# Reshaping a two-helix binder on a hydrophobic helical surface

The target is a glycosyltransferase 2-like domain-containing protein from bacteria. Proteins of this broad family typically transfer sugars from activated donors to acceptor molecules. The binder is a minibinder of 63 residues.

Target sequence: MTDTTFSPGRPTLTKLSRQVPYFETPLWLGRTHSYCVVIPVINEGERIVSLLARMAALSIYQLADIIIVDGGSSDGSLAHDMLMVTGVRGLLVKTSPGKLSAQLRCAYAFALDQGYEGIVTIDGNDKDDPKAIPHFIEALQQGVDFVQASRFLAGGVAENTPKSRDIAIRFIHAPMLSLASGFDWTDTTQGFRAYSRKMLLDPRIALFRDVFMTYELLAYLSYRAPRLRYRCLELPTVRRYPQGDVPTKISGVKGNLAVLAVLVRACCGGYDPK

Starting binder sequence: MSRKERILERIFDGLKRMFGDDDDFDDLSKKILERFKRALKKYFPDVFDEAFERRFERFLRRR

## The site and the starting design

Every structure and every outcome below was computed by a prediction model; none was measured in an experiment.

The binder sat against two stretches of target helix. The first supplied Ile167, Ala168, Phe171, Ile172, Met176 and Leu179; the second supplied Val253, Asn256, Leu257, Leu260 and Val264. Most of these side chains are hydrophobic.

Two binder helices covered them. From helix 1, Ile11, Leu15, Met18 and Phe19 packed against the target, with Arg10 and Arg17 lying over Phe171 and Arg3 paired with the target's Asp184. From helix 2 came Ile32, Leu33 and Phe36, and Phe44 in the loop beyond it reached Leu179. Each variant below changed one binder residue in the best design so far.

## Asp24 to Phe

Asp24 lay in the loop between the binder's helices and had no steady contact with the target. The swap replaced a small acidic side chain with a large aromatic one. With Phe24, the binder was predicted to hold the target about as firmly as before, so Asp24 stayed. Phe24 made no steady contact either, which probably explains why so drastic a change mattered so little here.

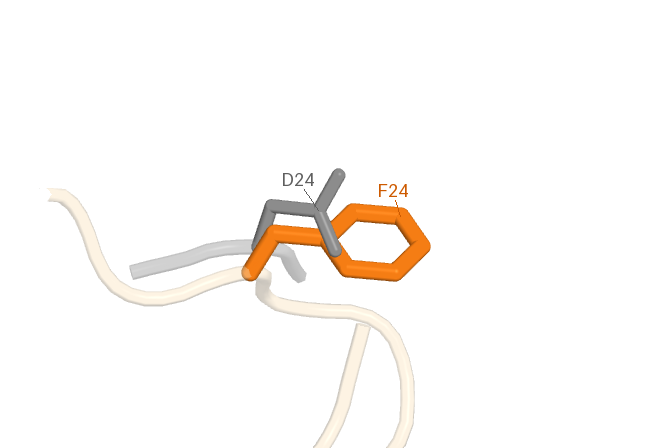
Asp24 to Phe in close-up, with the old side chain in gray and the new one in orange; no target residue is close enough to be drawn. Each close-up shows one of several predicted models, with close polar atoms joined by dashes; a bond that most other predictions lack is treated as absent in the text.

## Phe36 to Leu

Phe36, on helix 2, packed against the target's Met176, Leu260 and Val264. Leucine is also hydrophobic, but smaller and not aromatic. Swapped into the best design so far, the Phe36 to Leu change was not expected to alter binding noticeably, and Phe36 was kept. Leu36 touched only Val264. Keeping a hydrophobic side chain may have been enough to offset the lost contacts.

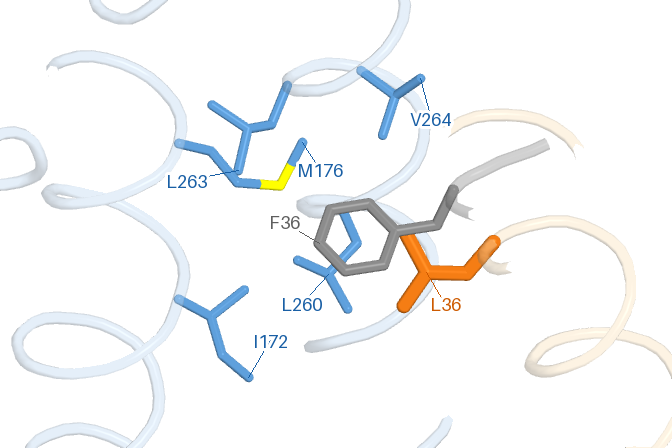
Phe36 to Leu in close-up, with the target's Ile172, Met176, Leu260, Leu263 and Val264.

## Gly14 to Phe

Gly14, on helix 1, came only lightly into contact with the target's Ile167, Phe171 and Ile172. The swap put a bulky ring where there had been no side chain at all. The predicted effect of Phe14 on binding was detrimental, and Gly14 was retained. The model could not place the new side chain reliably, so its contacts are unknown. The likely problem is size: a residue already this close to the target leaves little room for a ring.

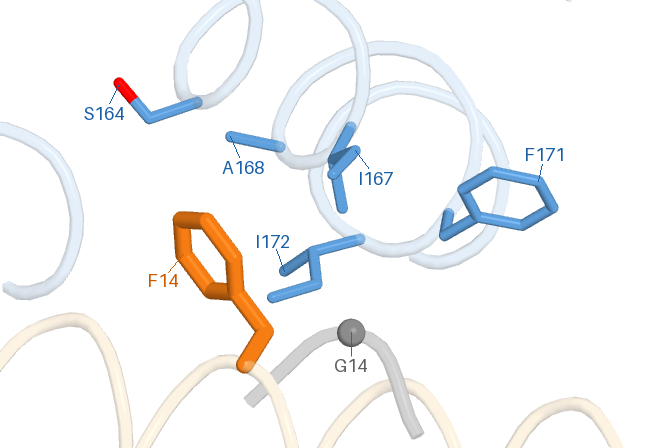
Gly14 to Phe in close-up, with the target's Ser164, Ile167, Ala168, Phe171 and Ile172.

## Arg17 to Val

Arg17, on helix 1, lay over the target's Ile167 and Phe171. Valine removed the positive charge and much of the length, leaving a compact hydrophobic side chain. Predicted binding after this swap remained comparable, and Arg17 stayed in the design. The position of Val17 was uncertain. The result suggests that the arginine's charge was not essential, which is plausible beside two hydrophobic residues.

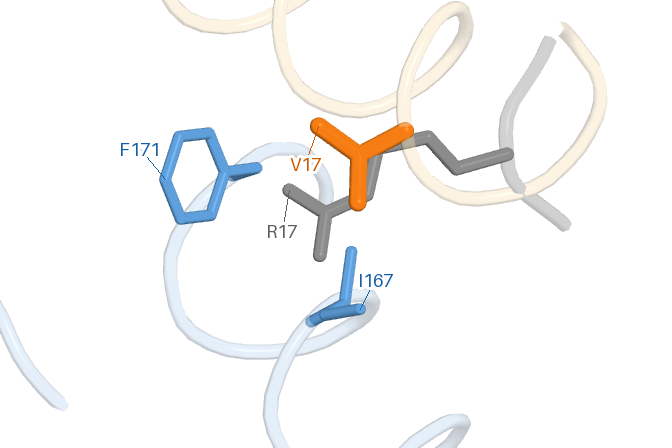
Arg17 to Val in close-up, with the target's Ile167 and Phe171.

## Arg10 to Phe

Arg10, also on helix 1, packed against the target's Phe171 and Pro175. Phenylalanine exchanged its long, charged side chain for an aromatic ring. With Phe10, the binder may well bind the target less avidly, according to the prediction, so Arg10 was kept. A ring might have seemed a natural partner for Phe171 and Pro175, but the model gave it no dependable position. The contacts do not explain the loss.

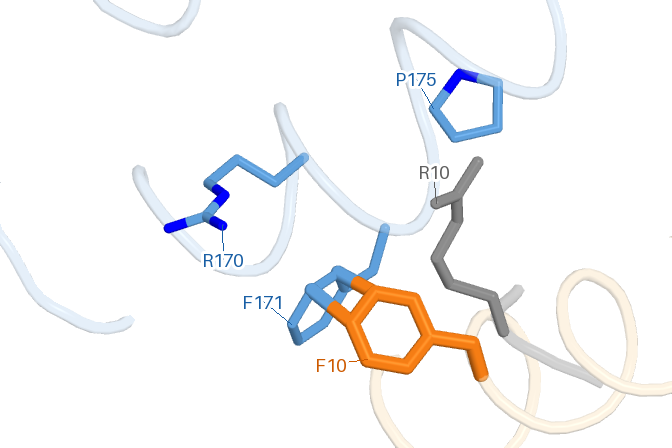
Arg10 to Phe in close-up, with the target's Arg170, Phe171 and Pro175.

## Ile11 to Lys

Ile11, on helix 1, packed against the target's Ile172, one hydrophobic side chain against another. Lysine brought a positive charge to that spot. With Lys11, the binder was predicted to hold the target less firmly, and Ile11 remained. No trustworthy contacts could be read for the lysine. The probable reason is that a charged group gains little beside isoleucine and gives up the hydrophobic packing.

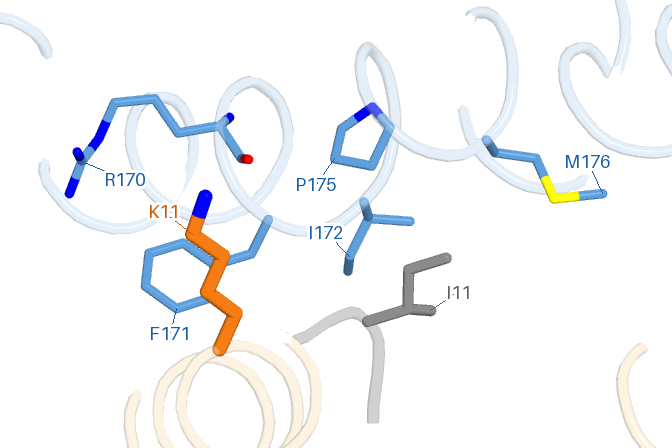
Ile11 to Lys in close-up, the variant laid onto the earlier design's pose, with the target's Arg170, Phe171, Ile172, Pro175 and Met176.

## Leu15 to Arg

Leu15, one helical turn after Ile11, packed against the same target residue, Ile172. Arginine made the side chain longer and positively charged. Swapped into the best design so far, Arg15 was predicted to impair binding, and Leu15 was kept. The arginine's own contacts were unclear. As with Ile11, charge in place of a hydrophobic side chain is the likeliest cause.

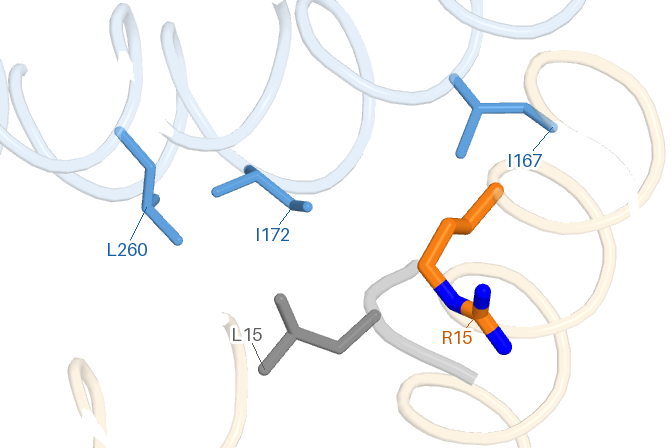
Leu15 to Arg in close-up, the variant laid onto the earlier design's pose, with the target's Ile167, Ile172 and Leu260.

## Leu40 to Asn

Leu40, on helix 2, made only slight contact with the target's Met176. Asparagine is somewhat smaller and polar. The predicted effect of Asn40 on binding was unfavorable, so Leu40 stayed. The new side chain could not be placed with confidence. A polar amide is probably a poor neighbor for methionine, and even a light hydrophobic contact may have been worth keeping.

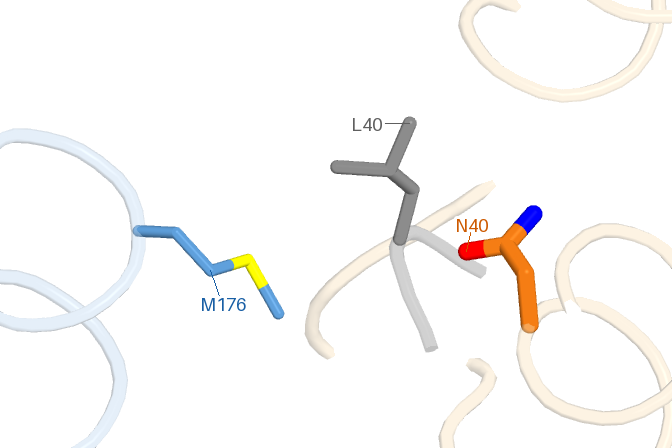
Leu40 to Asn in close-up, the variant laid onto the earlier design's pose, with the target's Met176.

## Arg17 to Ser

This swap returned to Arg17, which still lay over the target's Ile167 and Phe171. Serine is small, polar and uncharged. Predicted binding of the target improved, and Ser17 was carried forward in the new best design.

Ser17 touched Ile167 but no longer Phe171. Elsewhere, the binder's Ser29 gained a contact with Leu257, while Met18 lost one with Ile167. Removing the charge cannot be the whole explanation, since valine did that too without a gain; serine's smaller size may have helped.

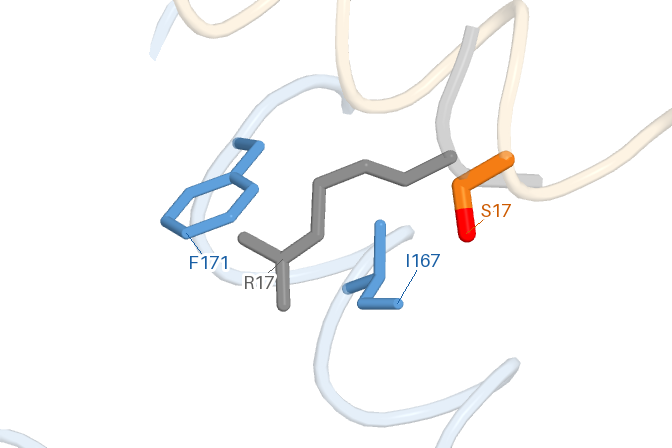
Arg17 to Ser in close-up, with the target's Ile167 and Phe171.

## Ala39 to Leu

Ala39, on helix 2, only grazed the target's Met176, Val264 and Cys268. Leucine extended this small hydrophobic side chain. With Leu39, the binder may well bind the target far more avidly, by the model's estimate, and the swap was carried forward alongside Ser17.

Leu39 packed against Met176 and Cys267. Met18 gained a hydrogen bond from its backbone to Asn256, and Phe19 gained a contact with Leu260. There were losses too: Arg3's salt bridge with Asp184, Ile11's contact with Pro175, and the hydrogen bond from Tyr43's side chain to the backbone of Cys267. The larger hydrophobic side chain probably filled space that alanine had left open.

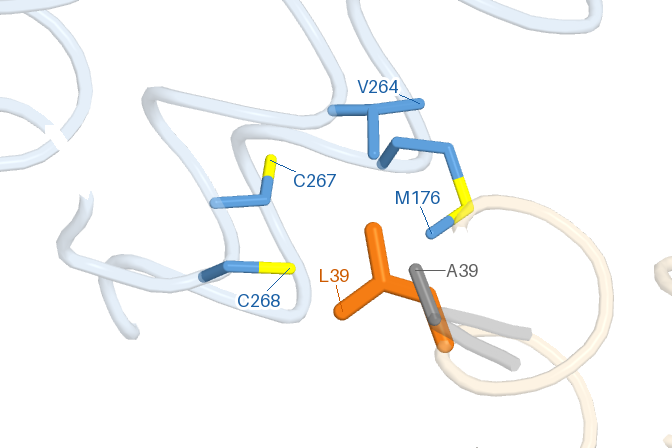
Ala39 to Leu in close-up, with the target's Met176, Val264, Cys267 and Cys268.

## Asp24 to Phe, with Ser17 and Leu39 in place

The first swap was now repeated in the improved design. Asp24 still had no steady contact with the target. With Phe24, the binder was predicted to hold the target far less firmly, so Asp24 stayed.

Phe24 itself again touched nothing steadily. The losses appeared elsewhere: Met18's backbone hydrogen bond to Asn256 and Phe19's contact with Leu260, both of which had arrived with Leu39. The effect may therefore be indirect, but the contacts do not show how the loop caused it.

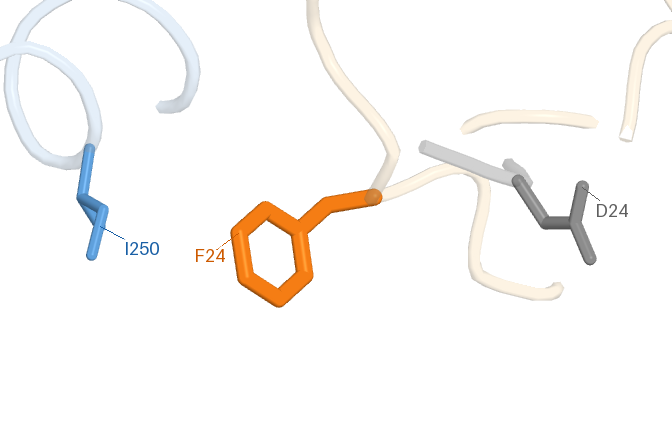
Asp24 to Phe in close-up, the old binder laid onto the new pose, with the target's Ile250.

## Met18 to Tyr

Met18, on helix 1, packed against the target's Ala168, Ile172 and Asn256, with its backbone hydrogen-bonded to Asn256. Tyrosine offered a larger aromatic side chain with a hydroxyl. Swapped into the best design so far, Tyr18 was predicted to impair binding severely, and Met18 was kept.

This happened despite more contacts. Tyr18 reached Ser164, Ala168, Ile172, Val253, Asn256 and Leu260, and its side chain hydrogen-bonded to the backbone of Gly252 and Val253. Meanwhile, Phe19 lost Asn256, Ser29 lost Leu257 and Phe36 lost Leu260. The bulkier residue may have disturbed its neighbors' packing, though the contacts alone do not settle it.

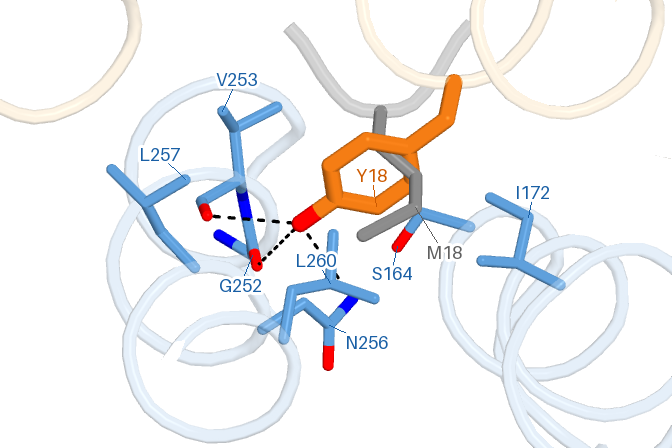
Met18 to Tyr in close-up, with the target's Ser164, Ile172, Gly252, Val253, Asn256, Leu257 and Leu260.

## Met18 to Leu

The same methionine, with the same contacts, was next exchanged for leucine, which is hydrophobic, branched and more compact. The predicted effect of Leu18 on binding was favorable, and it joined Ser17 and Leu39 in the best design so far.

Leu18 packed against Ser164, Ile167 and Ala168, while the backbone hydrogen bond to Asn256 was lost. Arg10 also came close to the target's Arg170, a pairing of like charges that would not be expected to help. A compact hydrophobic side chain probably suited this spot better than either methionine or the bulkier tyrosine.

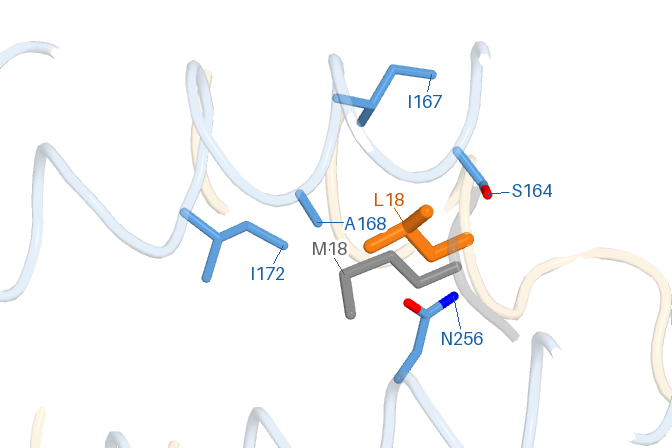
Met18 to Leu in close-up, with the target's Ser164, Ile167, Ala168, Ile172 and Asn256.

## Lys4 to Arg

Lys4, near the start of helix 1, made a slight contact with the target's Leu179. Arginine kept the positive charge but changed the end group. Predicted binding remained comparable, and Lys4 was retained. Arg4 touched Leu179 just as lightly. With charge conserved and so little contact at stake, a small effect is unsurprising.

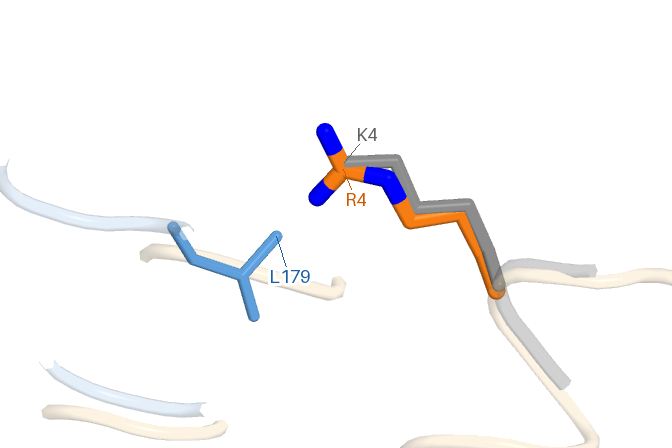
Lys4 to Arg in close-up, with the target's Leu179.

## Ile32 to Phe

Ile32, on helix 2, packed against the target's Leu260 and Ala261. Phenylalanine stayed hydrophobic but added a bulky ring. With Phe32, the binder may well bind the target far less avidly, the model suggested, so Ile32 stayed.

Phe32 touched Leu257, Leu260 and Val264. Arg3 regained its salt bridge with Asp184, and Ile7 gained Pro175 and Leu179. Against this, Phe19 lost Asn256, Ser29 lost Leu257 and Arg35 lost Val264. The ring may simply have been too large for this position, forcing its surroundings to shift.

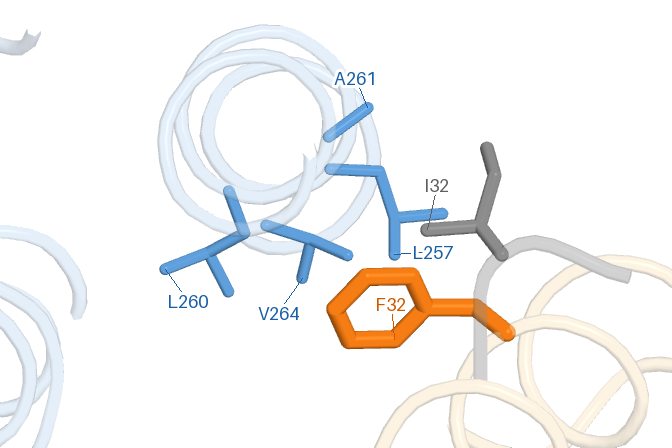
Ile32 to Phe in close-up, with the target's Leu257, Leu260, Ala261 and Val264.

## Phe19 to Tyr

Phe19, on helix 1, packed against the target's Val253, Asn256 and Leu257. Tyrosine kept the ring and added a hydroxyl. With Tyr19, the binder was predicted to hold the target less firmly, and Phe19 was kept.

Tyr19 preserved all three contacts, and its side chain added a hydrogen bond to the backbone of Asn256. Asp26 also formed a salt bridge with Lys254, and Phe36 gained Ile172, while Ser29 lost Leu257 and Arg35 lost Val264. One possible reason is the cost of placing a polar hydroxyl in a largely hydrophobic setting, which the new bond may not have repaid.

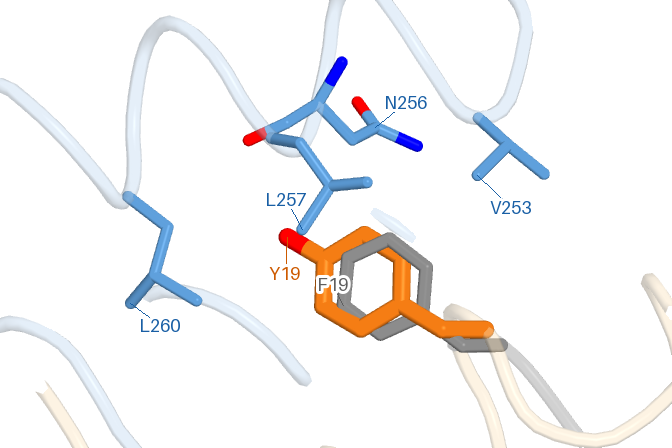
Phe19 to Tyr in close-up, with the target's Val253, Asn256, Leu257 and Leu260.

## Leu15 to Lys

Leu15 still packed against the target's Ile172. Lysine tested a second positively charged side chain at this position. Swapped into the best design so far, Lys15 was predicted to impair binding greatly, so Leu15 remained. The lysine had no reliably modelled contacts. Together with the arginine result, this points to positive charge as a poor match for Ile172.

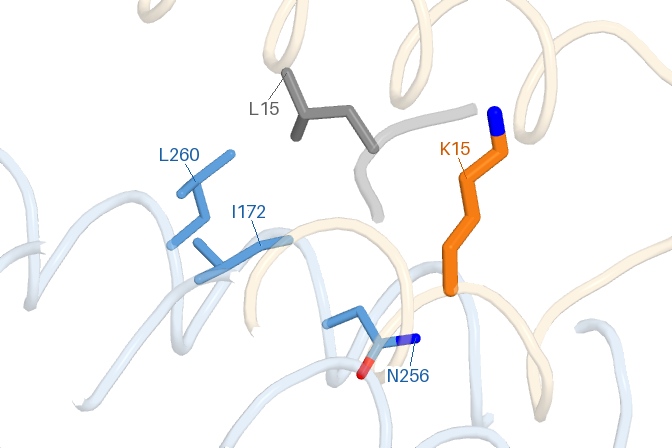
Leu15 to Lys in close-up, the variant laid onto the earlier design's pose, with the target's Ile172, Asn256 and Leu260.

## Phe19 to Trp

Phe19 again began in contact with Val253, Asn256 and Leu257. Tryptophan replaced its single ring with a larger double one. The predicted effect of Trp19 on binding was strongly detrimental, and Phe19 was retained.

Trp19 lost Val253 but gained Leu260. Arg10's side chain formed a hydrogen bond to the backbone of Arg170, and Phe36 gained Ile172. These gains did not rescue the variant; the extra bulk was probably hard to accommodate.

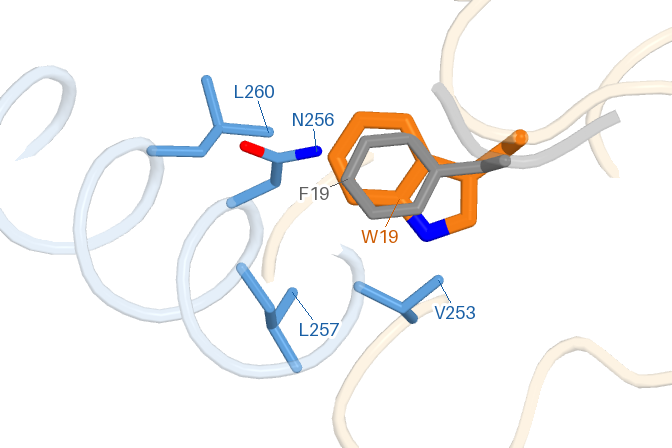
Phe19 to Trp in close-up, with the target's Val253, Asn256, Leu257 and Leu260.

## The final design

The best design overall carried three swaps: Arg17 to Ser, Met18 to Leu and Ala39 to Leu. It was predicted to bind far better than the starting design, with the largest single step coming from Leu39.

Final binder sequence: MSRKERILERIFDGLKSLFGDDDDFDDLSKKILERFKRLLKKYFPDVFDEAFERRFERFLRRR

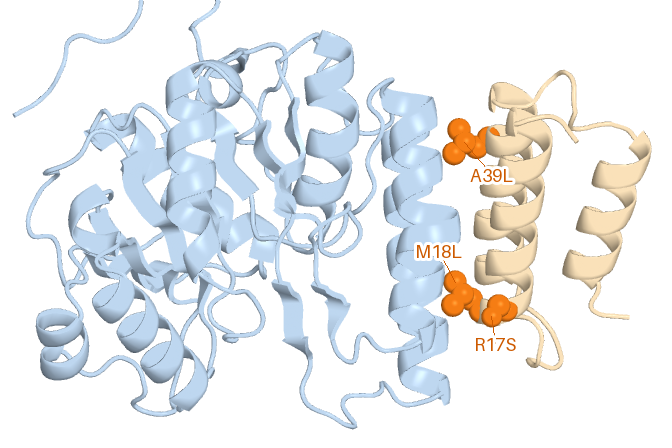
The whole final complex, with the target in pale blue, the binder in pale orange and the side chains that differ from the start shown as orange spheres.

## What this target wants from a binder

The predictions favor a hydrophobic core that is well filled but not overfilled. On helix 1, that means leucine at 15 and 18 and phenylalanine at 19, facing Ile172, the Ser164 to Ala168 stretch, and the Val253 to Leu257 stretch. Isoleucine at 11 was also preferred to lysine, though only in the starting design. On helix 2, isoleucine at 32 and leucine at 39 and 40 serve the surface running from Met176 to Cys267. Position 36 seems more forgiving, since leucine did about as well as phenylalanine when tried in the starting design.

At the edge of this core, serine was favored at 17, while valine matched the original arginine. Arg10 was preferred to phenylalanine for reasons that remain unclear, and Lys4 could become arginine at little predicted cost.

The predictions advise against positive charge at 11 or 15, asparagine at 40, and added bulk at 14 or 32. Tyrosine at 18, and tyrosine or tryptophan at 19, also fared poorly, even where they gained contacts: more contacts did not reliably mean better predicted binding. Finally, the loop residue Asp24 is best left alone. Its swap to phenylalanine was harmless at first but costly after Ser17 and Leu39 were in place, a reminder that a swap's effect can depend on the design around it.